# Mutating a minibinder against a Streptomycetaceae DUF3168 domain-containing protein

Target, the DUF3168 domain-containing protein: MRIDPAVFLVNYLRSLDEFKGVFISGDMVGRNSGTPAVIVEHDGGHRDVRDRMDRAGFSISTYAGSKPQCSALAYAVREYLLEQMPSLVLDNVQVLDVVESNSPRSFPDPESREARYLGTVEILFVEVSPRKSV

Starting binder: HFLKFRSPKEMERVQKVLIQQAKKAYYNGEEVPEAIFDLLADFYHAYQNGEGVELSDEEVELLEYVLDEYDN

The two are predicted to dock like this:
């Protein structure tokens, strides 16, 4: 697969109306301090099934102005990842499965002391390119 | 062997069945047939473009088997 798995996940989350106005990215660059944010980091993975399928792990960090707001954001993201994303196709990538490794838990940022929730998921996906391309 | 699916519901059903077969084989530690992924790609692109797909005789047999097993 030529698509960075983190970019795929960020683009999916950015497409959702519920997260309009939320900073969603692979890093904190350009985020206004104290604003709601979802930071997606690729945690590792590997190719499976004769280099056709990718299995990728992700850390999902959510930030907000308060612990309740952060929890609500984290569990909203979790719901889309677990309930809406399986079977989705985007940018010629077919999602086969989403598996939660760790549910979101409170893990405040040690420097900023911002409320932060941290969870992890694994995603199985395959590129769906036409087999008859010349 | 040219197959043209006429409804989004039929295409979606085929995609769901193929995904289920791939997941079942993967989690059971079985070899996932590479043809399953080729079929997924072909049906996704046919659905997106309103086009048909050309399938080998082996792919037609696999698709018919998979769809029949899913329905029963």

All structures and effects described here are predictions from a structural model, and none was verified by experiment.

## Mutant 1: F37Q/E54Y

With F37Q/E54Y, the binder was predicted to bind less avidly than the starting design, which remained the current lead. Binder Phe37, on helix 2, had nestled among target Val49, Arg52, Met53 and Val126, while the backbone of binder Glu54 hydrogen-bonded to target Lys132. The mutant could not be placed reliably. Polar glutamine probably suited that largely greasy patch poorly, though E54Y may have contributed.

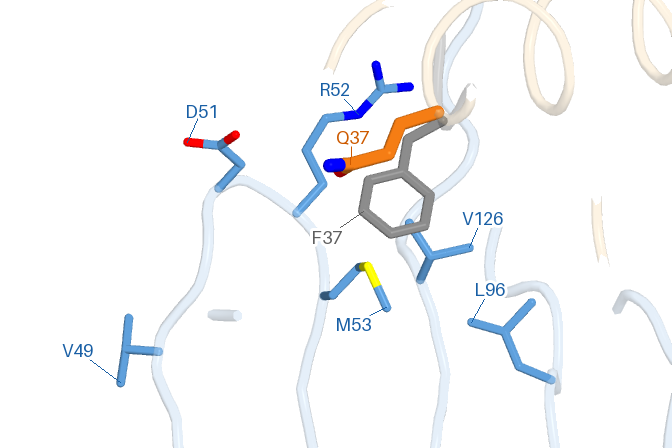
F37Q near target Val49, Arg52, Met53 and Val126, with the old side chain gray, the new one orange and target residues blue. In every panel, a dashed line is a polar contact in that particular model; the discussion ignores those that don't recur across predictions.

## Mutant 2: I19W/F37E/A41Q/E54Q

Had I19W/F37E/A41Q/E54Q been adopted, the predicted hold on the target would have been far weaker. Binder Ile19, on helix 1, had rested against target Ser87, Gln94 and Leu96, and binder Ala41, on helix 2, against Val128 and Ser129. No dependable binding mode emerged. Extra bulk at both sites and a charge replacing Phe37 were all plausible causes.

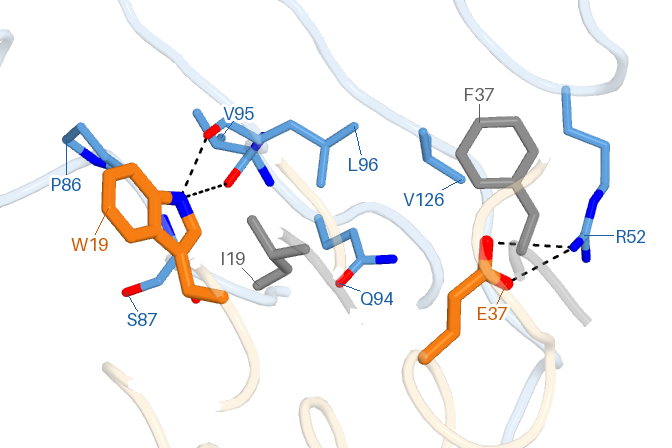
I19W and F37E with target Arg52, Ser87, Gln94, Leu96 and Val126.

## Mutant 3: F37W/L40E

F37W/L40E seemed to leave predicted affinity much lower. Binder Leu40, a turn along from Phe37, had only grazed target Gln94, Leu96 and Val128, and the mutant found no convincing position. Glutamate may have been costly to bury beside those hydrocarbon side chains, or tryptophan too large for the Phe37 site.

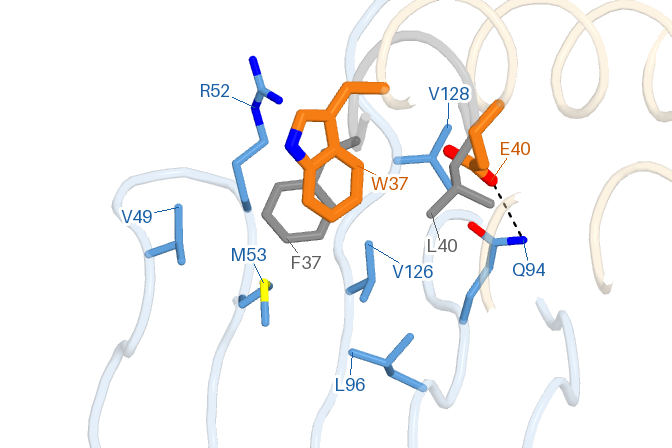
F37W and L40E with target Arg52, Met53, Gln94, Leu96 and Val128.

## Mutant 4: H45S/E59D

Between the current lead and H45S/E59D, neither was the better predicted binder, so the lead stayed. Binder His45, on helix 2, had hydrogen-bonded to the target's Val128 backbone and touched Ser129 and Pro130. Serine kept only Pro130, while binder Phe37 picked up target Leu96. Position 59, on helix 3, made no lasting contact either way. The histidine's hydrogen bond therefore looked dispensable.

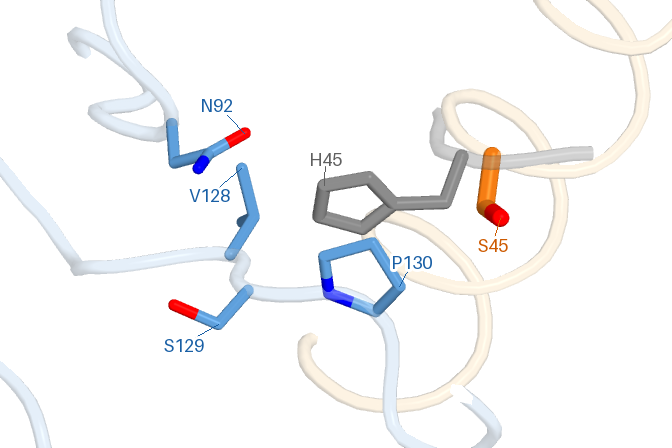
H45S beside target Val128, Ser129 and Pro130.

## Mutant 5: E31H/F37M/A41L/Y44F

E31H/F37M/A41L/Y44F gave a predicted affinity loss. Binder Glu31, in a loop, had formed a salt bridge with target Arg50, and binder Tyr44, on helix 2, had lain against Val89 and Val128. With no trustworthy complex to inspect, the lost charge and hydroxyl could not be separated from the more flexible residue at 37 or the bulkier one at 41.

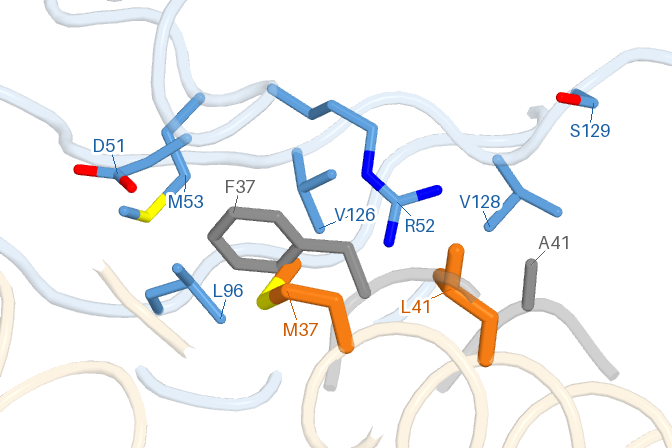
F37M and A41L with target Arg52, Met53, Val126, Val128 and Ser129.

## Mutant 6: H1M/E34D/E59D/L62F

With H1M/E34D/E59D/L62F, the binder was expected to bind much as before, and the mutations were not kept. Shortening binder Glu34 on helix 2 moved its salt bridge from target Arg52 to Arg50, perhaps an even trade. The other mutated positions had no regular target partners, and binder Lys23 slipped off target Leu96.

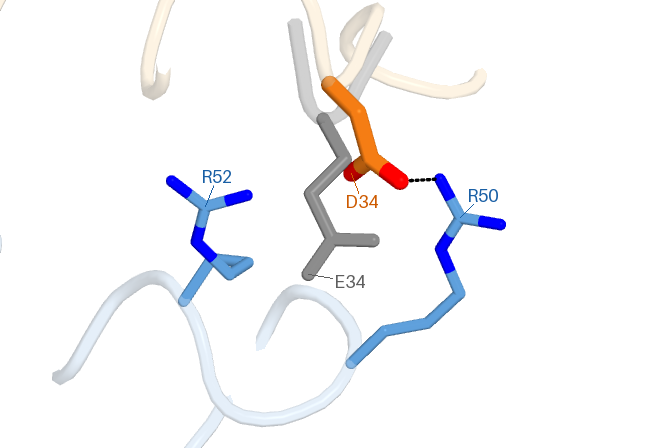
E34D with target Arg50 and Arg52.

## Mutant 7: Y27N/E54R

Adopting Y27N/E54R would have meant a far weaker predicted grip. Binder Tyr27, on helix 1, had hydrogen-bonded to target Asp97 and leaned on Asp97 and Leu124. The mutant's placement was uncertain. Asparagine can hydrogen-bond but probably lacked the ring's reach and surface. Arginine at binder position 54 may also have been repelled by target Lys132.

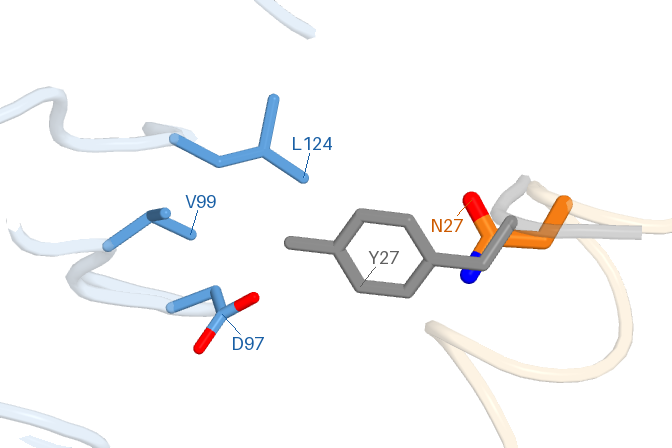
Y27N with target Asp97, Val99 and Leu124.

## Mutant 8: E12Q/V17A

It appeared that E12Q/V17A left predicted affinity higher, and this became the current lead. Neither helix 1 position engaged the target steadily before or after, so their contacts did not explain the gain. Alanine favors helices more than valine does, making a steadier helix one possibility.

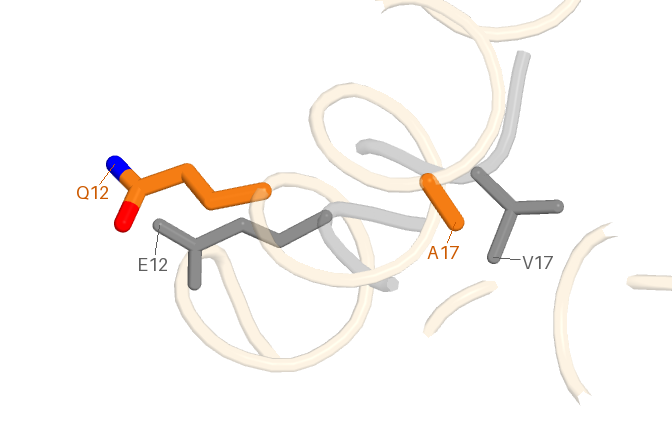
E12Q and V17A, with no target residue near enough to draw.

## Mutant 9: Q15L/I19M/D38E/Y44V

Of the current lead and Q15L/I19M/D38E/Y44V, the better predicted binder was the lead. Binder Asp38, on helix 2, had formed salt bridges with target Arg52 and Arg131, which glutamate scarcely touched, suggesting that geometry mattered as well as charge. Binder Met19 lost target Ser87, and Leu15 gave up glutamine's faint contacts. Binder Val44 still met Val89 and Val128, and Leu40 gained Val128 as the binder shifted.

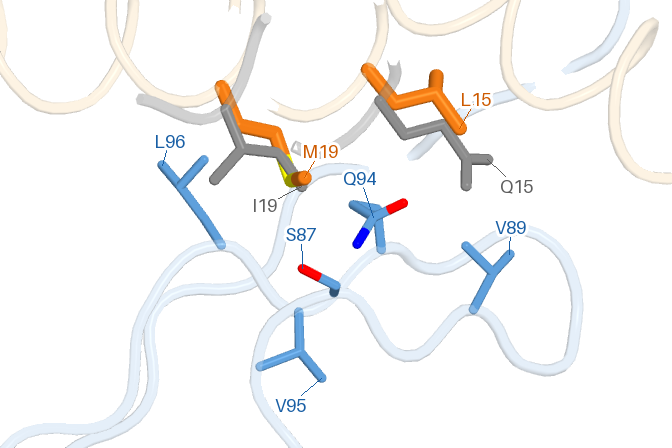
I19M and Q15L with target Ser87, Val89, Gln94 and Leu96.

## Mutant 10: E34N/E51I

E34N/E51I came out at roughly equal predicted affinity and was set aside. Neutral Asn34 only brushed target Arg52, where glutamate had made a salt bridge, and binder Glu59 lost its pairing with target Arg131. Binder loop position 51 had no stable contact in either form. Those salt bridges apparently added little, as is common for ion pairs exposed to water.

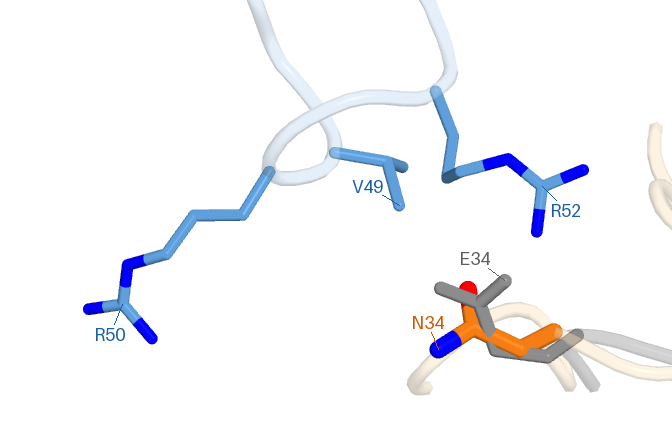
E34N near target Val49, Arg50 and Arg52.

## Mutant 11: M11Y/E34D/I36V/F37L

With M11Y/E34D/I36V/F37L, the binder was predicted to bind more avidly, and all four mutations entered the current lead. Binder Leu37 sat against target Arg52 and Met53, where phenylalanine had met Val49, Arg52 and Val126. Asp34 preserved the Arg52 salt bridge, while positions 11 and 36 stayed off the interface.

Elsewhere, binder Gln15 gained a hydrogen bond to the target's Ser87 backbone, binder Val32 reached Met53, and binder Tyr26 traded Asp48 for Val49. The helices may have settled more comfortably, but no single mutation could be credited.

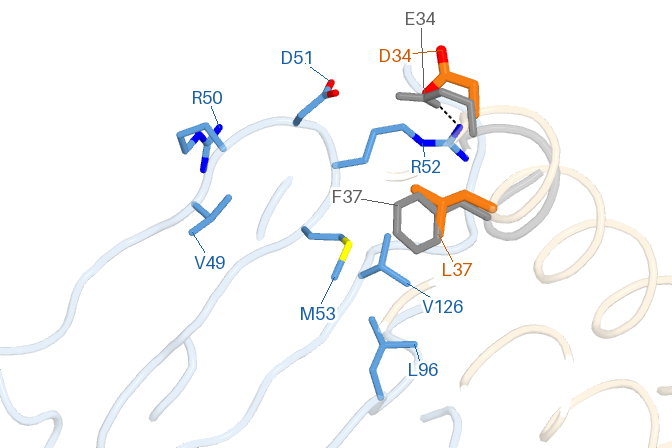
F37L and E34D with target Val49, Arg52, Met53 and Val126.

## Mutant 12: I19M/K23A/D38A/A41R

Had I19M/K23A/D38A/A41R been kept, the modelled hold would have been far weaker. Binder Lys23, on helix 1, had lain across target Leu96 and paired with Asp97, while binder Asp38 paired with Arg52. Alanines could make neither salt bridge, and arginine at 41 probably crowded target Val128. Ile19's packing was also at risk, but no reliable complex emerged to distinguish these effects.

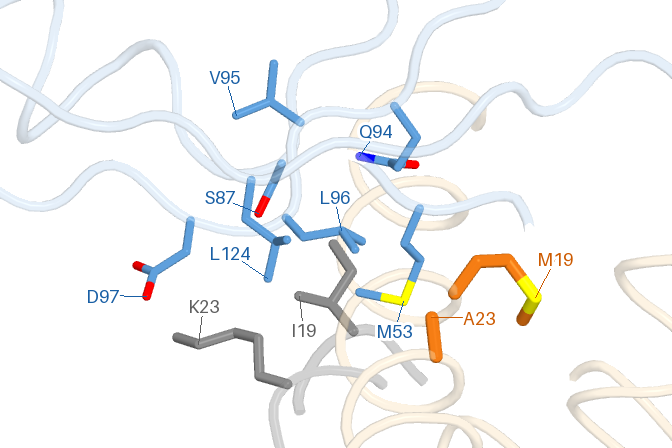
I19M and K23A, overlaid on the earlier design's pose, with target Ser87, Leu96 and Asp97.

## Mutant 13: D38S/L40F

D38S/L40F appeared to leave computed affinity much lower. Binder Ser38 lost the salt bridge to target Arg52, while Phe40 spread beyond target Gln94 onto Ser87 and Val89. The binder shifted, its Gln15 losing hydrogen bonds to Ser87 and Gln94 and its Ile19 leaving Leu96. The larger ring plausibly made its new contacts at the expense of helix 1.

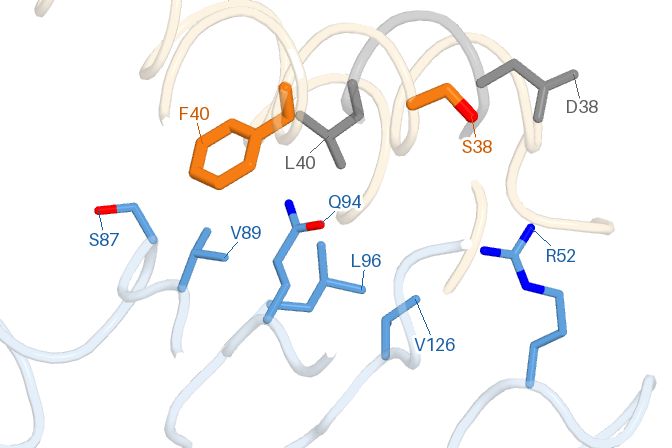
L40F and D38S with target Arg52, Ser87, Val89 and Gln94.

## Mutant 14: L40M/A41G

Between the current lead and L40M/A41G, the prediction favored the lead. Binder Met40 added target Leu96 to its Gln94 contact, but Gly41 hardly reached Val128, which alanine had sat against. Binder Gln15 again lost its hydrogen bonds, although Glu31 gained contact with target Arg50. Methionine may have displaced Gln15, and glycine may have loosened helix 2.

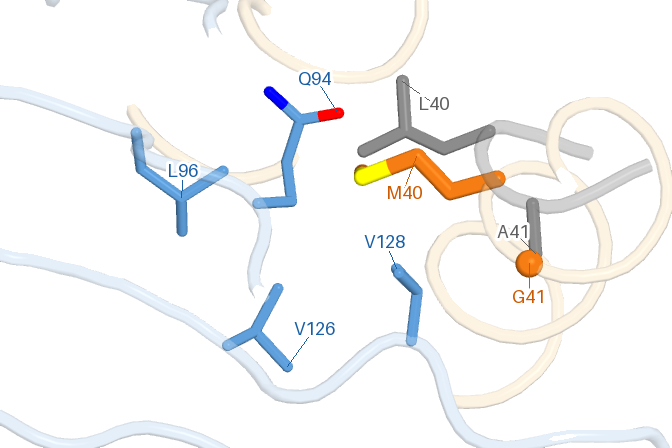
L40M and A41G with target Gln94, Leu96 and Val128.

## Mutant 15: R6E/Q20F/A22V/L37F

R6E/Q20F/A22V/L37F yielded near parity in predicted affinity, leaving the lead unchanged. Binder Val22, on helix 1, reached target Leu96, and Phe37 added Val126, while positions 6 and 20 had no steady partners. Losses may have offset this: binder Lys23 left Leu96 and Val32 left Met53, as Tyr26 moved from target Val49 back to Asp48. Both leucine and phenylalanine looked acceptable at 37.

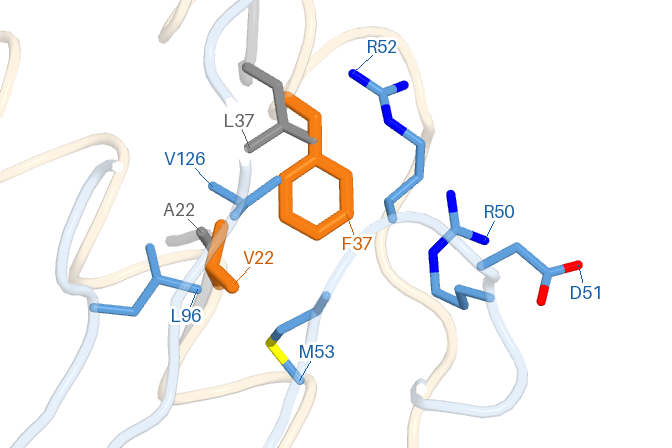
L37F and A22V with target Arg52, Met53, Leu96 and Val126.

## Mutant 16: K16L/L39F

With K16L/L39F, the binder was expected to bind more avidly, and it became the current lead. Binder position 16 only skimmed target Ser87 as either residue, and 39 made no sustained target contact. Binder Gln15 gained packing against Ser87 and Tyr27 against Leu124, while His45 lost its bond to the target's Val128 backbone. The benefit was presumably indirect, perhaps through the way the binder's helices fitted together.

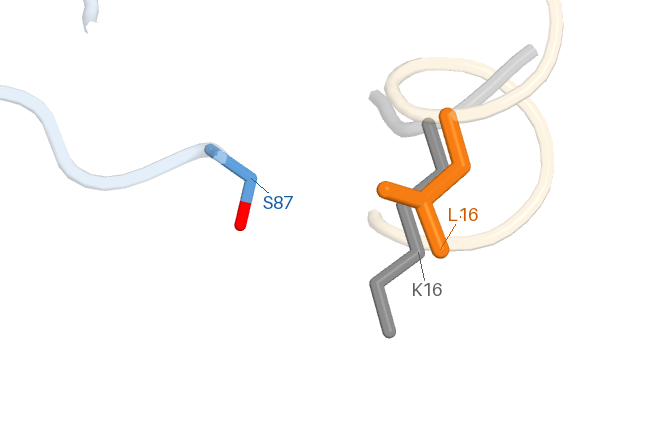
K16L beside target Ser87.

## Mutant 17: K23F/Y26W/L40Q/A41L

Taking on K23F/Y26W/L40Q/A41L would have greatly weakened the predicted hold. Binder Tyr26, on helix 1, had fitted among target Asp48, Met53, Arg55 and Leu124, hydrogen-bonding to Arg55. The mutant had no credible docked position. Tryptophan lacked that hydroxyl, phenylalanine at 23 could not form a salt bridge with target Asp97, and a polar residue at 40 with a larger one at 41 may have compounded the damage.

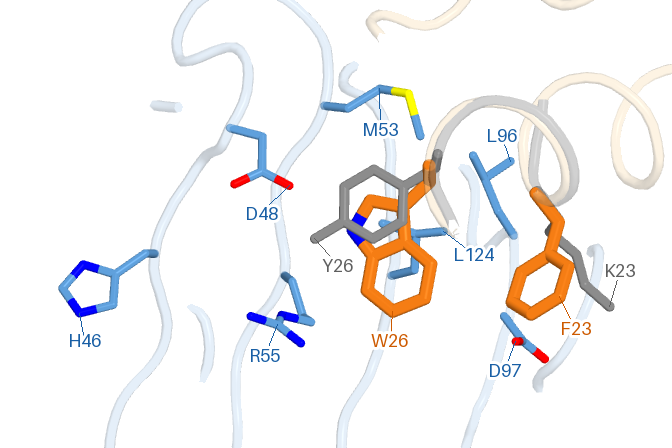
Y26W and K23F, overlaid on the earlier design's pose, with target Asp48, Met53, Arg55, Asp97 and Leu124.

## Mutant 18: A22L/D34T

A22L/D34T seemed to leave predicted affinity about where it was, and was not carried forward. Binder Leu22 settled onto target Leu96, while Thr34 lost aspartate's salt bridge and backbone hydrogen bond to Arg52. Binder Leu40 and His45 gained contacts with target Val128, but Gln15, Tyr26 and Tyr27 each shed some packing. The gains and losses may simply have cancelled.

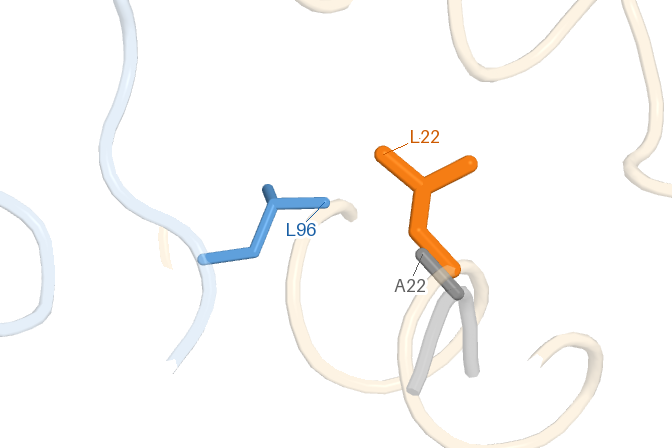
A22L beside target Leu96.

## Mutant 19: L37F/D38K

Of the current lead and L37F/D38K, the lead was the better predicted binder. Binder Phe37 touched target Arg52, Met53 and Val126 just as leucine had, but Lys38 lost the Arg52 salt bridge. Binder Gln15, Tyr26 and Tyr27 lost some packing, and His45 regained its bond to target Val128. Since phenylalanine had been tolerated before, the charge reversal beside an arginine was the likelier culprit.

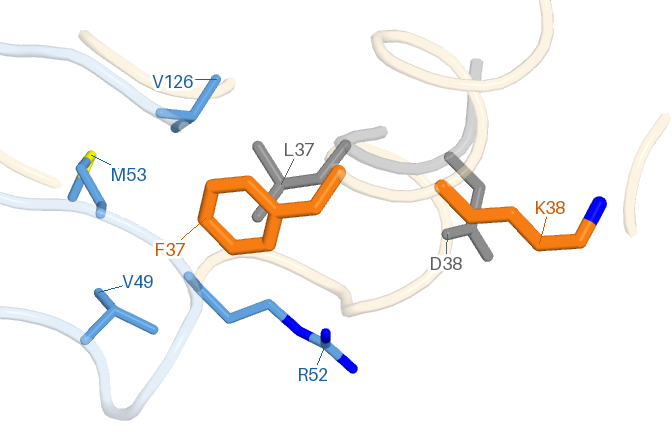
L37F and D38K with target Val49, Arg52, Met53 and Val126.

## The final design: M11Y/E12Q/K16L/V17A/E34D/I36V/F37L/L39F

The best design overall was mutant 16, which also carried the mutations of mutants 8 and 11. It was predicted to bind far better than the start, and its interface was modelled with confidence.

Final binder: HFLKFRSPKEYQRVQLALIQQAKKAYYNGEEVPDAVLDFLADFYHAYQNGEGVELSDEEVELLEYVLDEYDN

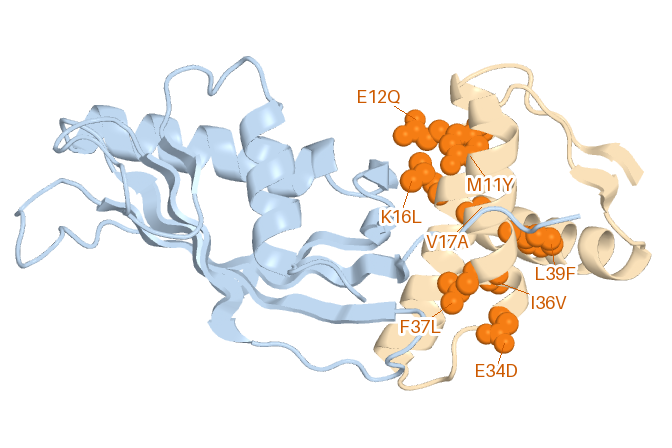
The final complex, with the target pale blue, the binder pale orange and side chains that differ from the start as orange spheres.

## What this target wants from a binder

On binder helix 1, the predictions favored Gln15 for hydrogen bonds to target Ser87 and Gln94, a branched hydrophobic Ile19 against Leu96, and a positive Lys23 opposite Asp97. Tyr26 and Tyr27 supplied both aromatic packing and hydrogen bonds, the latter to target Arg55 and Asp97 respectively.

On helix 2, they favored leucine or phenylalanine at 37 against target Arg52, Met53 and Val126, with aspartate at 38 pairing with Arg52. Leu40 and a small Ala41 fitted beside target Gln94 and Val128, and Tyr44 covered Val89. Binder positions 22, 34 and 45 were more forgiving.

The changes to avoid, by these predictions, were polar residues or tryptophan at 37, replacements at 38, 40 or 41, and loss of the helix 1 anchors. Each was tested alongside other mutations, so the individual preferences remained inferences. Added contacts did not reliably help, whereas every improvement kept the anchors and included mutations at positions with little or no target contact.